# Design review of a minibinder for the thioesterase PaaI

The target was the acyl-coenzyme A thioesterase PaaI from Actinomycetota: MTDAQTDAHIIEQVKKNIEAEPYAMFFGIKILELTTGHSVVTMKAKKEYDNIFSITHGGAIFSLLDVAFGSAVNSYGTVAVALNVNINYIKPSTAGDVLIAEAIEETRSNRIASFSLSVKKSTGEIVATAQSIAYLKNEKLPFLV

The starting design was a minibinder of 72 residues: SEEDQAEIRSLRARIAAAKVELAAAKVRLRGMQHGSGATEKEIQDQKDLVDILEAYIEWLEQRLKAAEKRAQ

The predicted pose of the binder on its target:
């Protein structure tokens, strides 16, 4: 099995397992793109995610962004632990908006990976930005064993 | 640059593929709405998928416009 065939298997299994996790299913989160160190994920904002001002709760925005981060780091095929996510809330979102989160690897060493993250509306309007750091363990993901 | 042109080609291919998926999703939705076997939740989930694909295409088109501008 080539490295490209191994990477494709990792990508396929990560996509399958993340889309099936109860938390992602609660939000209806789907993975639109997944490659090593890069993800694009989406959800449709629902009224159930509203805060007291009838805009989408920052926790729901963070949850979408966190699935993008988790997808991208898990694409390495090894267990990772989130060390830090620093989120900036830029503009509000409302129920009915389709939100798209993207994670892009900025750096990767044997033990640390860092990412740039964003949440946008389909028009390109920025809802949130973030930076994150993951600690990389030398353990295969459980569903790859 | 060649990197810009490769990005443009990739975005155009992804848009074309997503448009095919959208068309299929719309046909499936219409079938569910005219049939008797789909639940209201299943129909709503299919409507949401159509909305997601439309938004994804729009998002890709914004990136394409930006890439084309950089390549000028």
């Amino acid at each position: 099995m080539t490295d490209a065939q191994t990477d494709a298997h990792i990508i396929e299994q990560v996509k399958k397992n993340i889309e099936a996790e109860p938390y992602a299913m609660f939000f209806g989160i789907k993975i639109l793109e997944l490659t090593t160190g890069h993800s694009v994920v989406t959800m449709k904002a629902k009224k159930e995610y509203d805060n007291i001002f009838s805009i989408t709760h920052g926790g729901a925005i963070f949850s979408l962004l966190d699935v993008a981060f988790g997808s991208a780091v898990n694409s390495y095929g090894t267990v990772a632990v989130a060390l830090n996510v620093n989120i900036n809330y830029i503009k509000p979102s409302t129920a009915g908006d389709v939100l798209i989160a993207e994670a892009i690897e900025e750096t990767r060493s044997n033990r640390i990976a860092s990412f740039s993250l964003s949440v946008k509306k389909s028009t390109g309007e920025i809802v949130a930005t973030a930076q994150s750091i993951a600690y990389l363990k030398n353990e295969k993901l459980p569903f790859l064993v | 640059s060649e990197e810009d042109q490769a990005e443009i080609r990739s975005l155009r291919a992804r848009i074309a593929a997503a448009k095919v998926e959208l068309a299929a999703a719309k046909v499936r939705l219409r079938g569910m709405q005219h049939g008797s076997g789909a639940t209201e939740k299943e129909i709503q989930d299919q409507k949401d998928l159509v909305d997601i694909l439309e938004a994804y295409i729009e998002w890709l088109e914004q990136r394409l416009k930006a890439a084309e501008k950089r390549a000028q």

The site lay mainly on the target's strands, where L32, V40, T42, V98 and I100 offered a largely nonpolar surface alongside the charged E33, K44 and E102. Target loops added K46 and the stretch from S122 to G124. All structures and binding effects described here were computed, and would need confirming by experiment.

The starting binder met this site mostly through its second helix, with D48, D51, I52, A55, Y56, E58 and W59. From its first helix, R14 formed a salt bridge with target E33. Each round made one or two swaps in the best design so far and was judged against that design.

## The strand surface and the S122 loop

Round 1 swapped I to A at position 52. In this binder, the change was predicted to reduce binding sharply. Binder I52 had rested against target T42, and with alanine there the binder could not be placed reliably on the target. Cutting the side chain back to a methyl group probably removed nonpolar contact that helped seat the helix. I52 stayed.

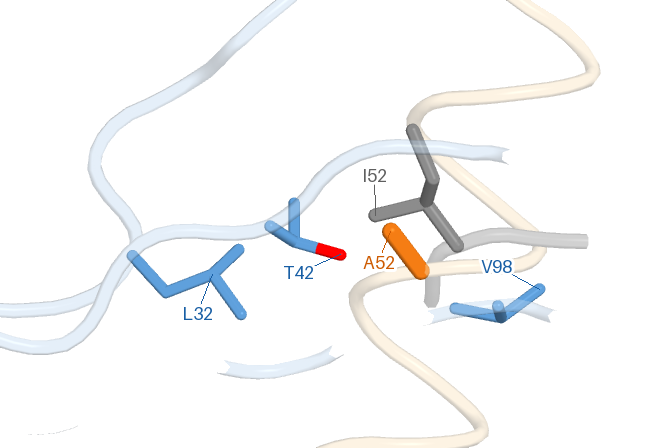
I to A at binder position 52, with the old side chain in gray, the new one in orange, and target L32, T42 and V98 in blue. Each close-up shows one of several predicted models, with close polar atoms joined by dashes; a bond that most other predictions lack is treated as absent in the text.

Round 2 swapped W to Y at position 59. The sequence containing the tyrosine was predicted to bind the target more loosely. Binder W59 had lain across target V40, I100 and E102, while the variant gave no trustworthy bound arrangement to compare. Tyrosine is also aromatic, but its single ring may have been too small to cover the same patch. The tryptophan was kept.

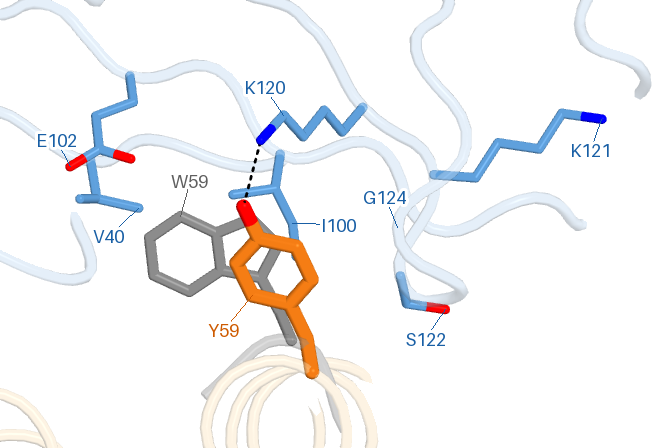
W to Y at binder position 59, shown with target V40, I100, E102 and nearby residues.

Round 3 swapped E to Q at position 58. Following this change, the modelled complex was more stable. Both side chains lay against target S122 and hydrogen-bonded to it, so the contacts did not explain the gain. One possibility is that a neutral amide cost less to draw out of water than a carboxylate with no salt-bridge partner. Q58 was carried forward.

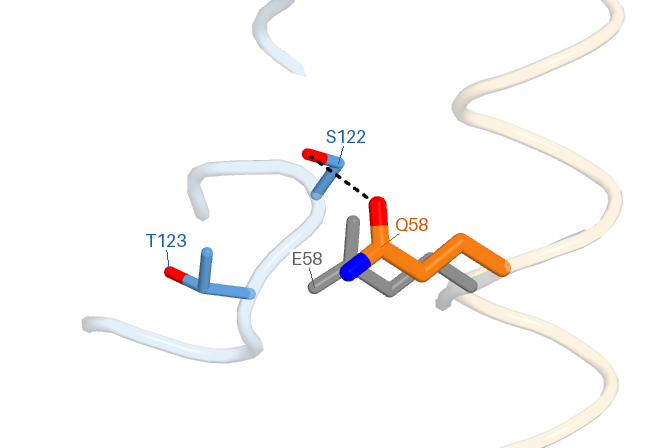
E to Q at binder position 58, beside target S122 and T123.

Round 4 swapped Y to L at position 56. In this binder, leucine greatly reduced predicted binding. Binder Y56 had pressed against target L32 and E33 and made a hydrogen bond to E33, whereas the leucine variant had no dependable placement. Leucine has neither a flat ring nor a hydroxyl, and either loss could have mattered. The design retained Y56.

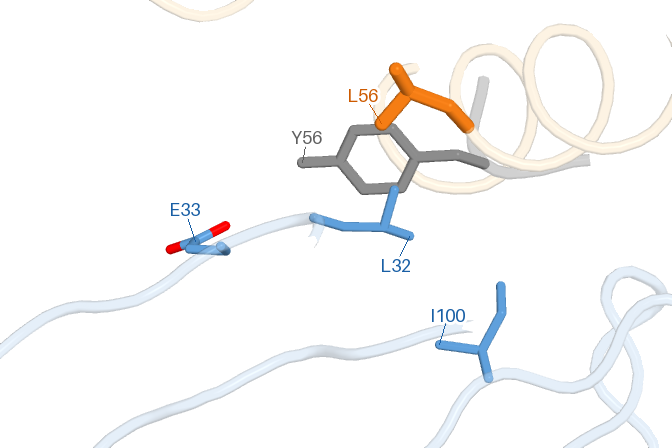
Y to L at binder position 56, with target L32, E33 and I100.

Round 5 swapped Q to Y at position 58. The sequence containing this swap was expected to bind more loosely than the best design so far. Tyrosine touched target S122 and T123 but lacked the glutamine's hydrogen bond to S122, and binder Q62 also lost its hydrogen bond to the backbone of target T123. Contact from a bulky ring apparently did not make up for those polar links to the loop. Q58 remained.

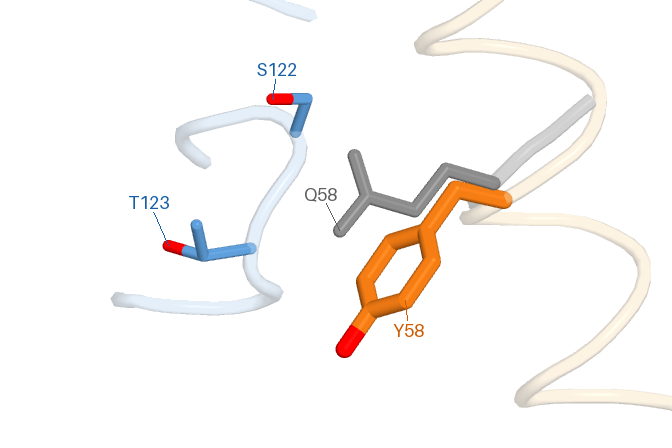
Q to Y at binder position 58, beside target S122 and T123.

Round 6 swapped A to Y at position 55. Following the swap, the complex was computed to be far less stable. The methyl group of binder A55 had sat against target V98, and with tyrosine no convincing bound structure emerged. The helix probably passed too close to the strands here to admit a large ring. The swap was dropped.

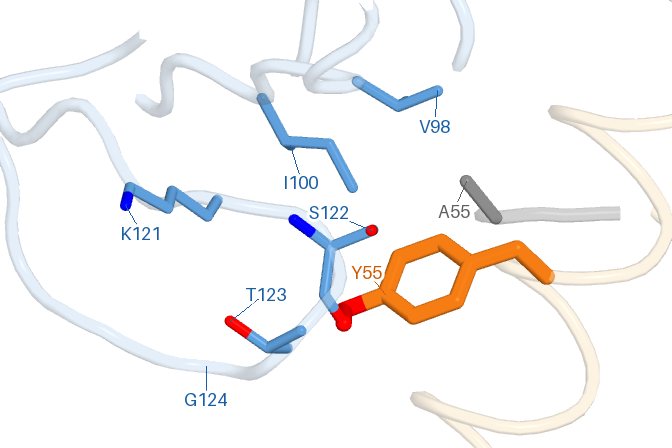
A to Y at binder position 55, with target V98, I100 and K121 through G124.

## The K44 and K46 edge and the nonpolar centre

Round 7 swapped D to V at position 45. In this binder, the change made no appreciable difference to predicted binding. Binder D45 had only grazed target K46, and valine made no lasting contact with the target. The position seemed too peripheral for its charge to matter much, and D45 was left in place.

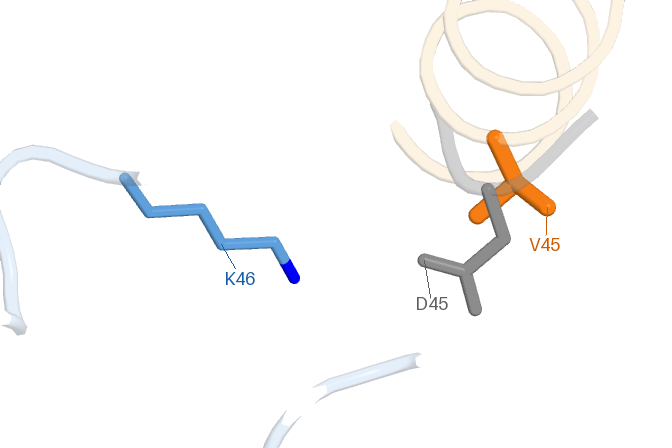
D to V at binder position 45, shown with target K46.

Round 8 swapped I to L at position 52 and A to Q at position 55. The sequence containing both was predicted to bind far more loosely. Binder L52 kept the contact with target T42 and added V98, while binder Q55 still met target V98 and reached S122 with a hydrogen bond. Binder R14 gained a salt bridge to target E102, and binder Y56 and W59 picked up target V40 and K120, respectively.

Against these additions, binder D48 lost its packing against target K44 and its salt bridges to K44 and K46. The longer side chain at position 55 may have tilted the helix away from those lysines, although the round could not separate the two swaps. New contacts were evidently no guarantee of a better design, and neither swap was kept.

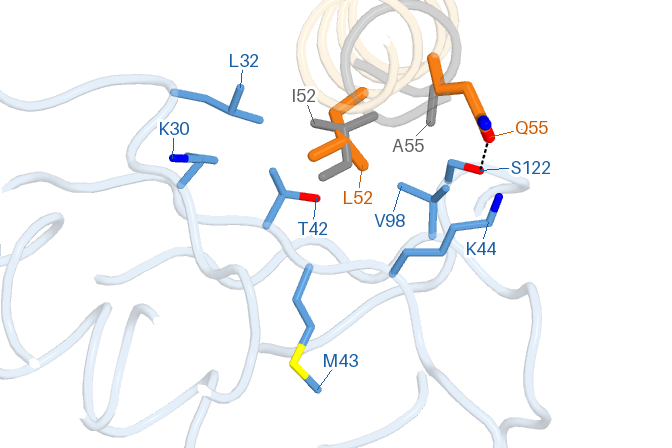
I to L at binder position 52 and A to Q at position 55, with target residues including T42, K44, V98 and S122.

Round 9 swapped W to L at position 59. Following this replacement, the predicted complex was less stable. Leucine gave up the tryptophan's contacts with target V40, I100 and E102, only brushing S122 and G124, and the binder shifted on the site. Binder I52 now also met target L32 and V98, and binder R14 paired with target E102. However, binder D48 lost its packing against target K44 and its salt bridge to K46, and binder D51 lost its salt bridge to target K44. Together with the tyrosine result, this suggested that the broad indole ring helped hold the helix in register. W59 stayed.

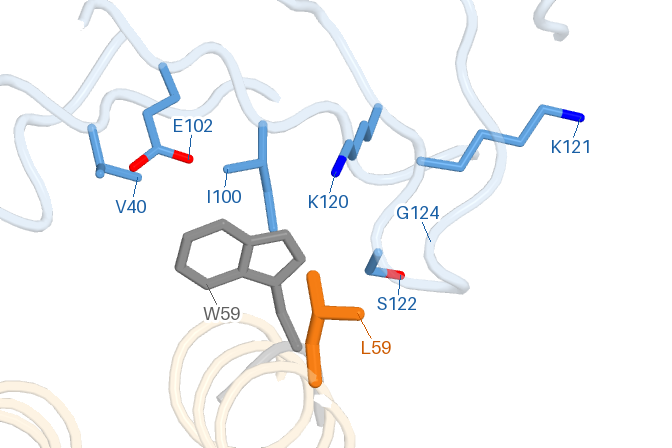
W to L at binder position 59, with target residues including V40, I100, E102, S122 and G124.

Round 10 swapped I to T at position 52 and A to T at position 55. In this binder, the pair was predicted to reduce binding severely. The original residues had met target T42 and V98, respectively, but the variant's placement was too uncertain to assign contacts. Threonine made position 52 smaller and more polar while adding a branch at position 55, and it also suits helices less well. Any of these could have contributed, and both swaps were discarded.

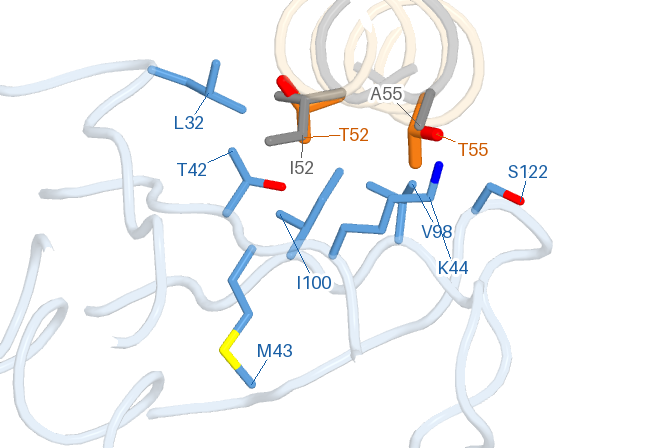
I to T at binder position 52 and A to T at position 55, with target residues including L32, T42, V98 and I100.

Round 11 swapped D to R at position 51. The sequence containing the arginine was computed to bind more loosely. Binder D51 had formed a salt bridge with target K44, whereas arginine lay against target V98 and hydrogen-bonded to the backbone of G96. Binder R63 gained a salt bridge to target E102, but binder D48 lost its own to target K46. A positive charge was probably a poor match for this lysine-bearing edge, and D51 was retained.

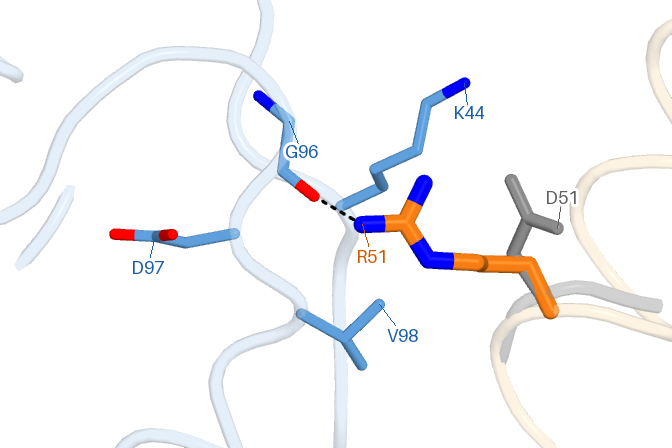
D to R at binder position 51, with target K44, G96, D97 and V98.

Round 12 swapped A to G at position 55. Following the swap, the modelled complex was far more stable. Where alanine had rested on target V98, glycine only skimmed V98, I100 and S122. The gains appeared elsewhere along the helix: binder D51 settled against target K44, binder Q58 reached target T123, and binder R63 formed a salt bridge with target E102.

Glycine usually costs a helix some stability, but removing the methyl group may have let this one lie closer to the strands. That reading also fitted the poor results of the variants with tyrosine, glutamine or threonine here, though the latter two carried a second swap. G55 joined Q58 in the best design so far.

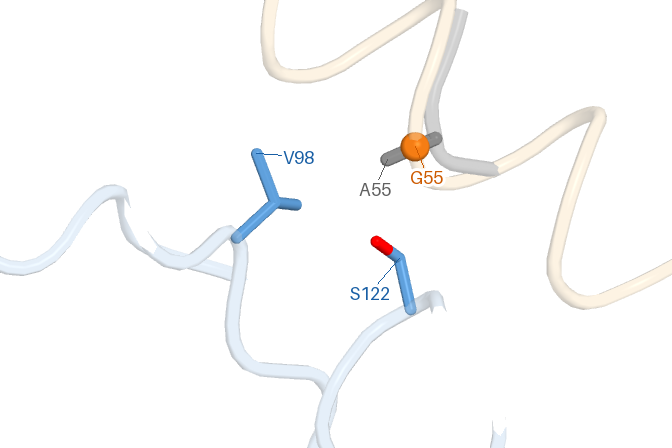
A to G at binder position 55, shown with target V98 and S122.

## Around E33, T42, T123 and E102

Round 13 swapped Y to R at position 56. In this binder, arginine was predicted to reduce binding greatly. It kept the contact with target L32 but lost the tyrosine's packing and hydrogen bond with E33, forming no salt bridge despite its opposite charge. Binder I52 added contacts with target M43 and K44, and binder W59 with target L32. Meanwhile, binder Q58 lost target T123, and binder W59 and R63 both lost target E102. As with leucine, the result suggested that this spot favored a rigid ring with a polar tip. Y56 was kept.

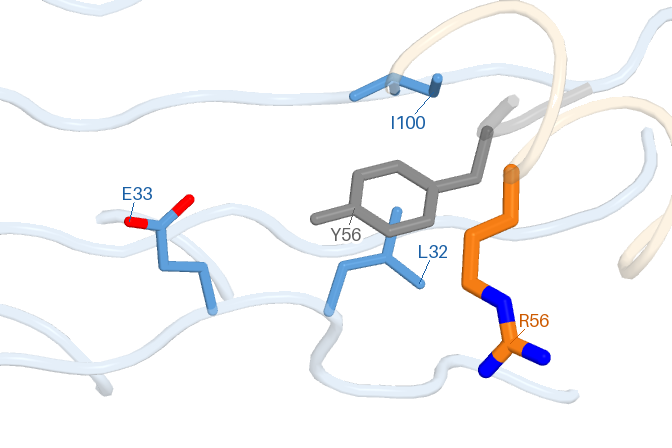
Y to R at binder position 56, with target L32, E33 and I100.

Round 14 swapped R to K at position 14, on the first helix. The sequence containing the lysine was predicted to bind more tightly. Although binder R14 had paired with target E33 in the starting design, it made only glancing contact in the best design so far. Lysine both lay against E33 and formed a salt bridge with it. Since the charge was unchanged, its shorter reach and smaller tip probably suited the spacing better. K14 was carried forward.

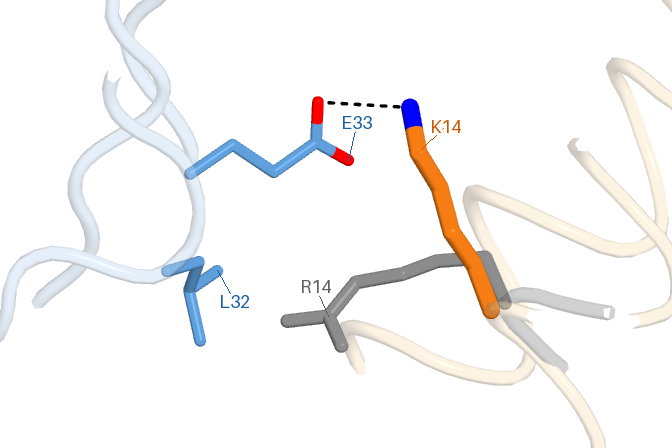
R to K at binder position 14, beside target L32 and E33.

Round 15 swapped I to M at position 52 and Q to I at position 62. Following these changes, the complex was predicted to be more stable. Binder M52 preserved the contact with target T42 and extended it to M43. At binder position 62, the glutamine's hydrogen bonds to the backbone of target S122 and T123 gave way to isoleucine packing against T123. The longer, flexible methionine may have followed the strand more closely, and isoleucine may have buried useful nonpolar surface at the loop. Neither was tested alone, so the gain belonged to the pair, and both were kept.

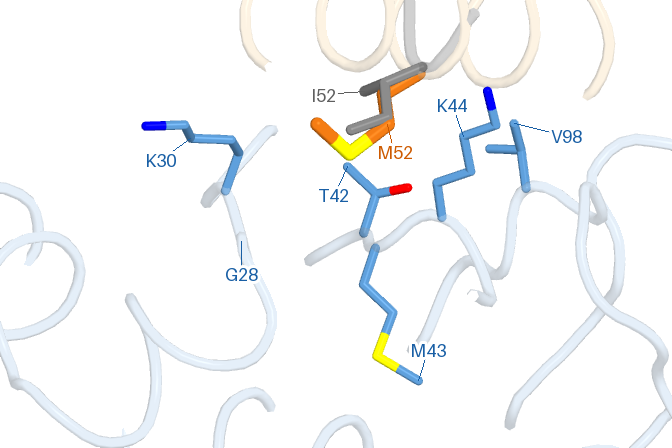
I to M at binder position 52, with target residues including T42, M43, K44 and V98.

Round 16 swapped R to K at position 63. In this binder, the change left predicted binding essentially unaltered. Either side chain formed a salt bridge with target E102, which suggested that the shape of the positive group mattered little here. R63 remained.

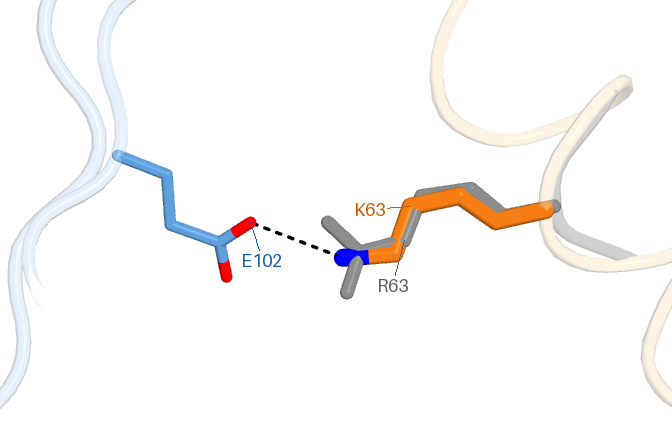
R to K at binder position 63, shown with target E102.

## The whole interface

The best design overall came from round 15 and was predicted to bind far better than the start, with a confidently modelled interface. It carried R to K at position 14, I to M at position 52, A to G at position 55, E to Q at position 58 and Q to I at position 62.

Its sequence was: SEEDQAEIRSLRAKIAAAKVELAAAKVRLRGMQHGSGATEKEIQDQKDLVDMLEGYIQWLEIRLKAAEKRAQ

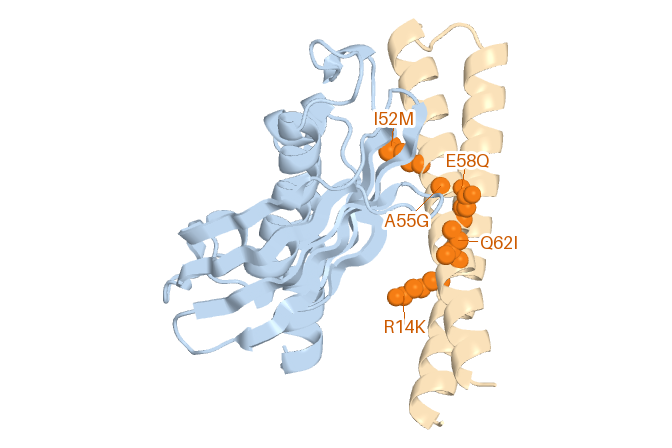
The final complex, with the target in pale blue, the binder in pale orange, and side chains that differ from the start as orange spheres.

The predictions favored a helix with glycine at binder position 55, opposite target V98, and large side chains around it. Binder position 56 did best with tyrosine against target L32 and E33, and position 59 with tryptophan over target V40, I100 and E102. Binder position 52 called for a sizeable nonpolar side chain on target T42, with methionine there and isoleucine at position 62 the best combination tried. At the target's S122 loop, the preferred partner was a neutral, hydrogen-bonding glutamine at binder position 58.

Around that centre, the predictions favored complementary charges: binder D48 and D51 toward the target's K44 and K46 edge, lysine at binder position 14 toward target E33, and arginine or lysine at binder position 63 toward target E102. The case for D48 rested on its contacts, since it was never swapped. The binder changes to avoid were added bulk at position 55, a short side chain at 52, a positive charge at 51, tyrosine at 58, loss of the aromatic ring at 56, and a smaller substitute for tryptophan at 59.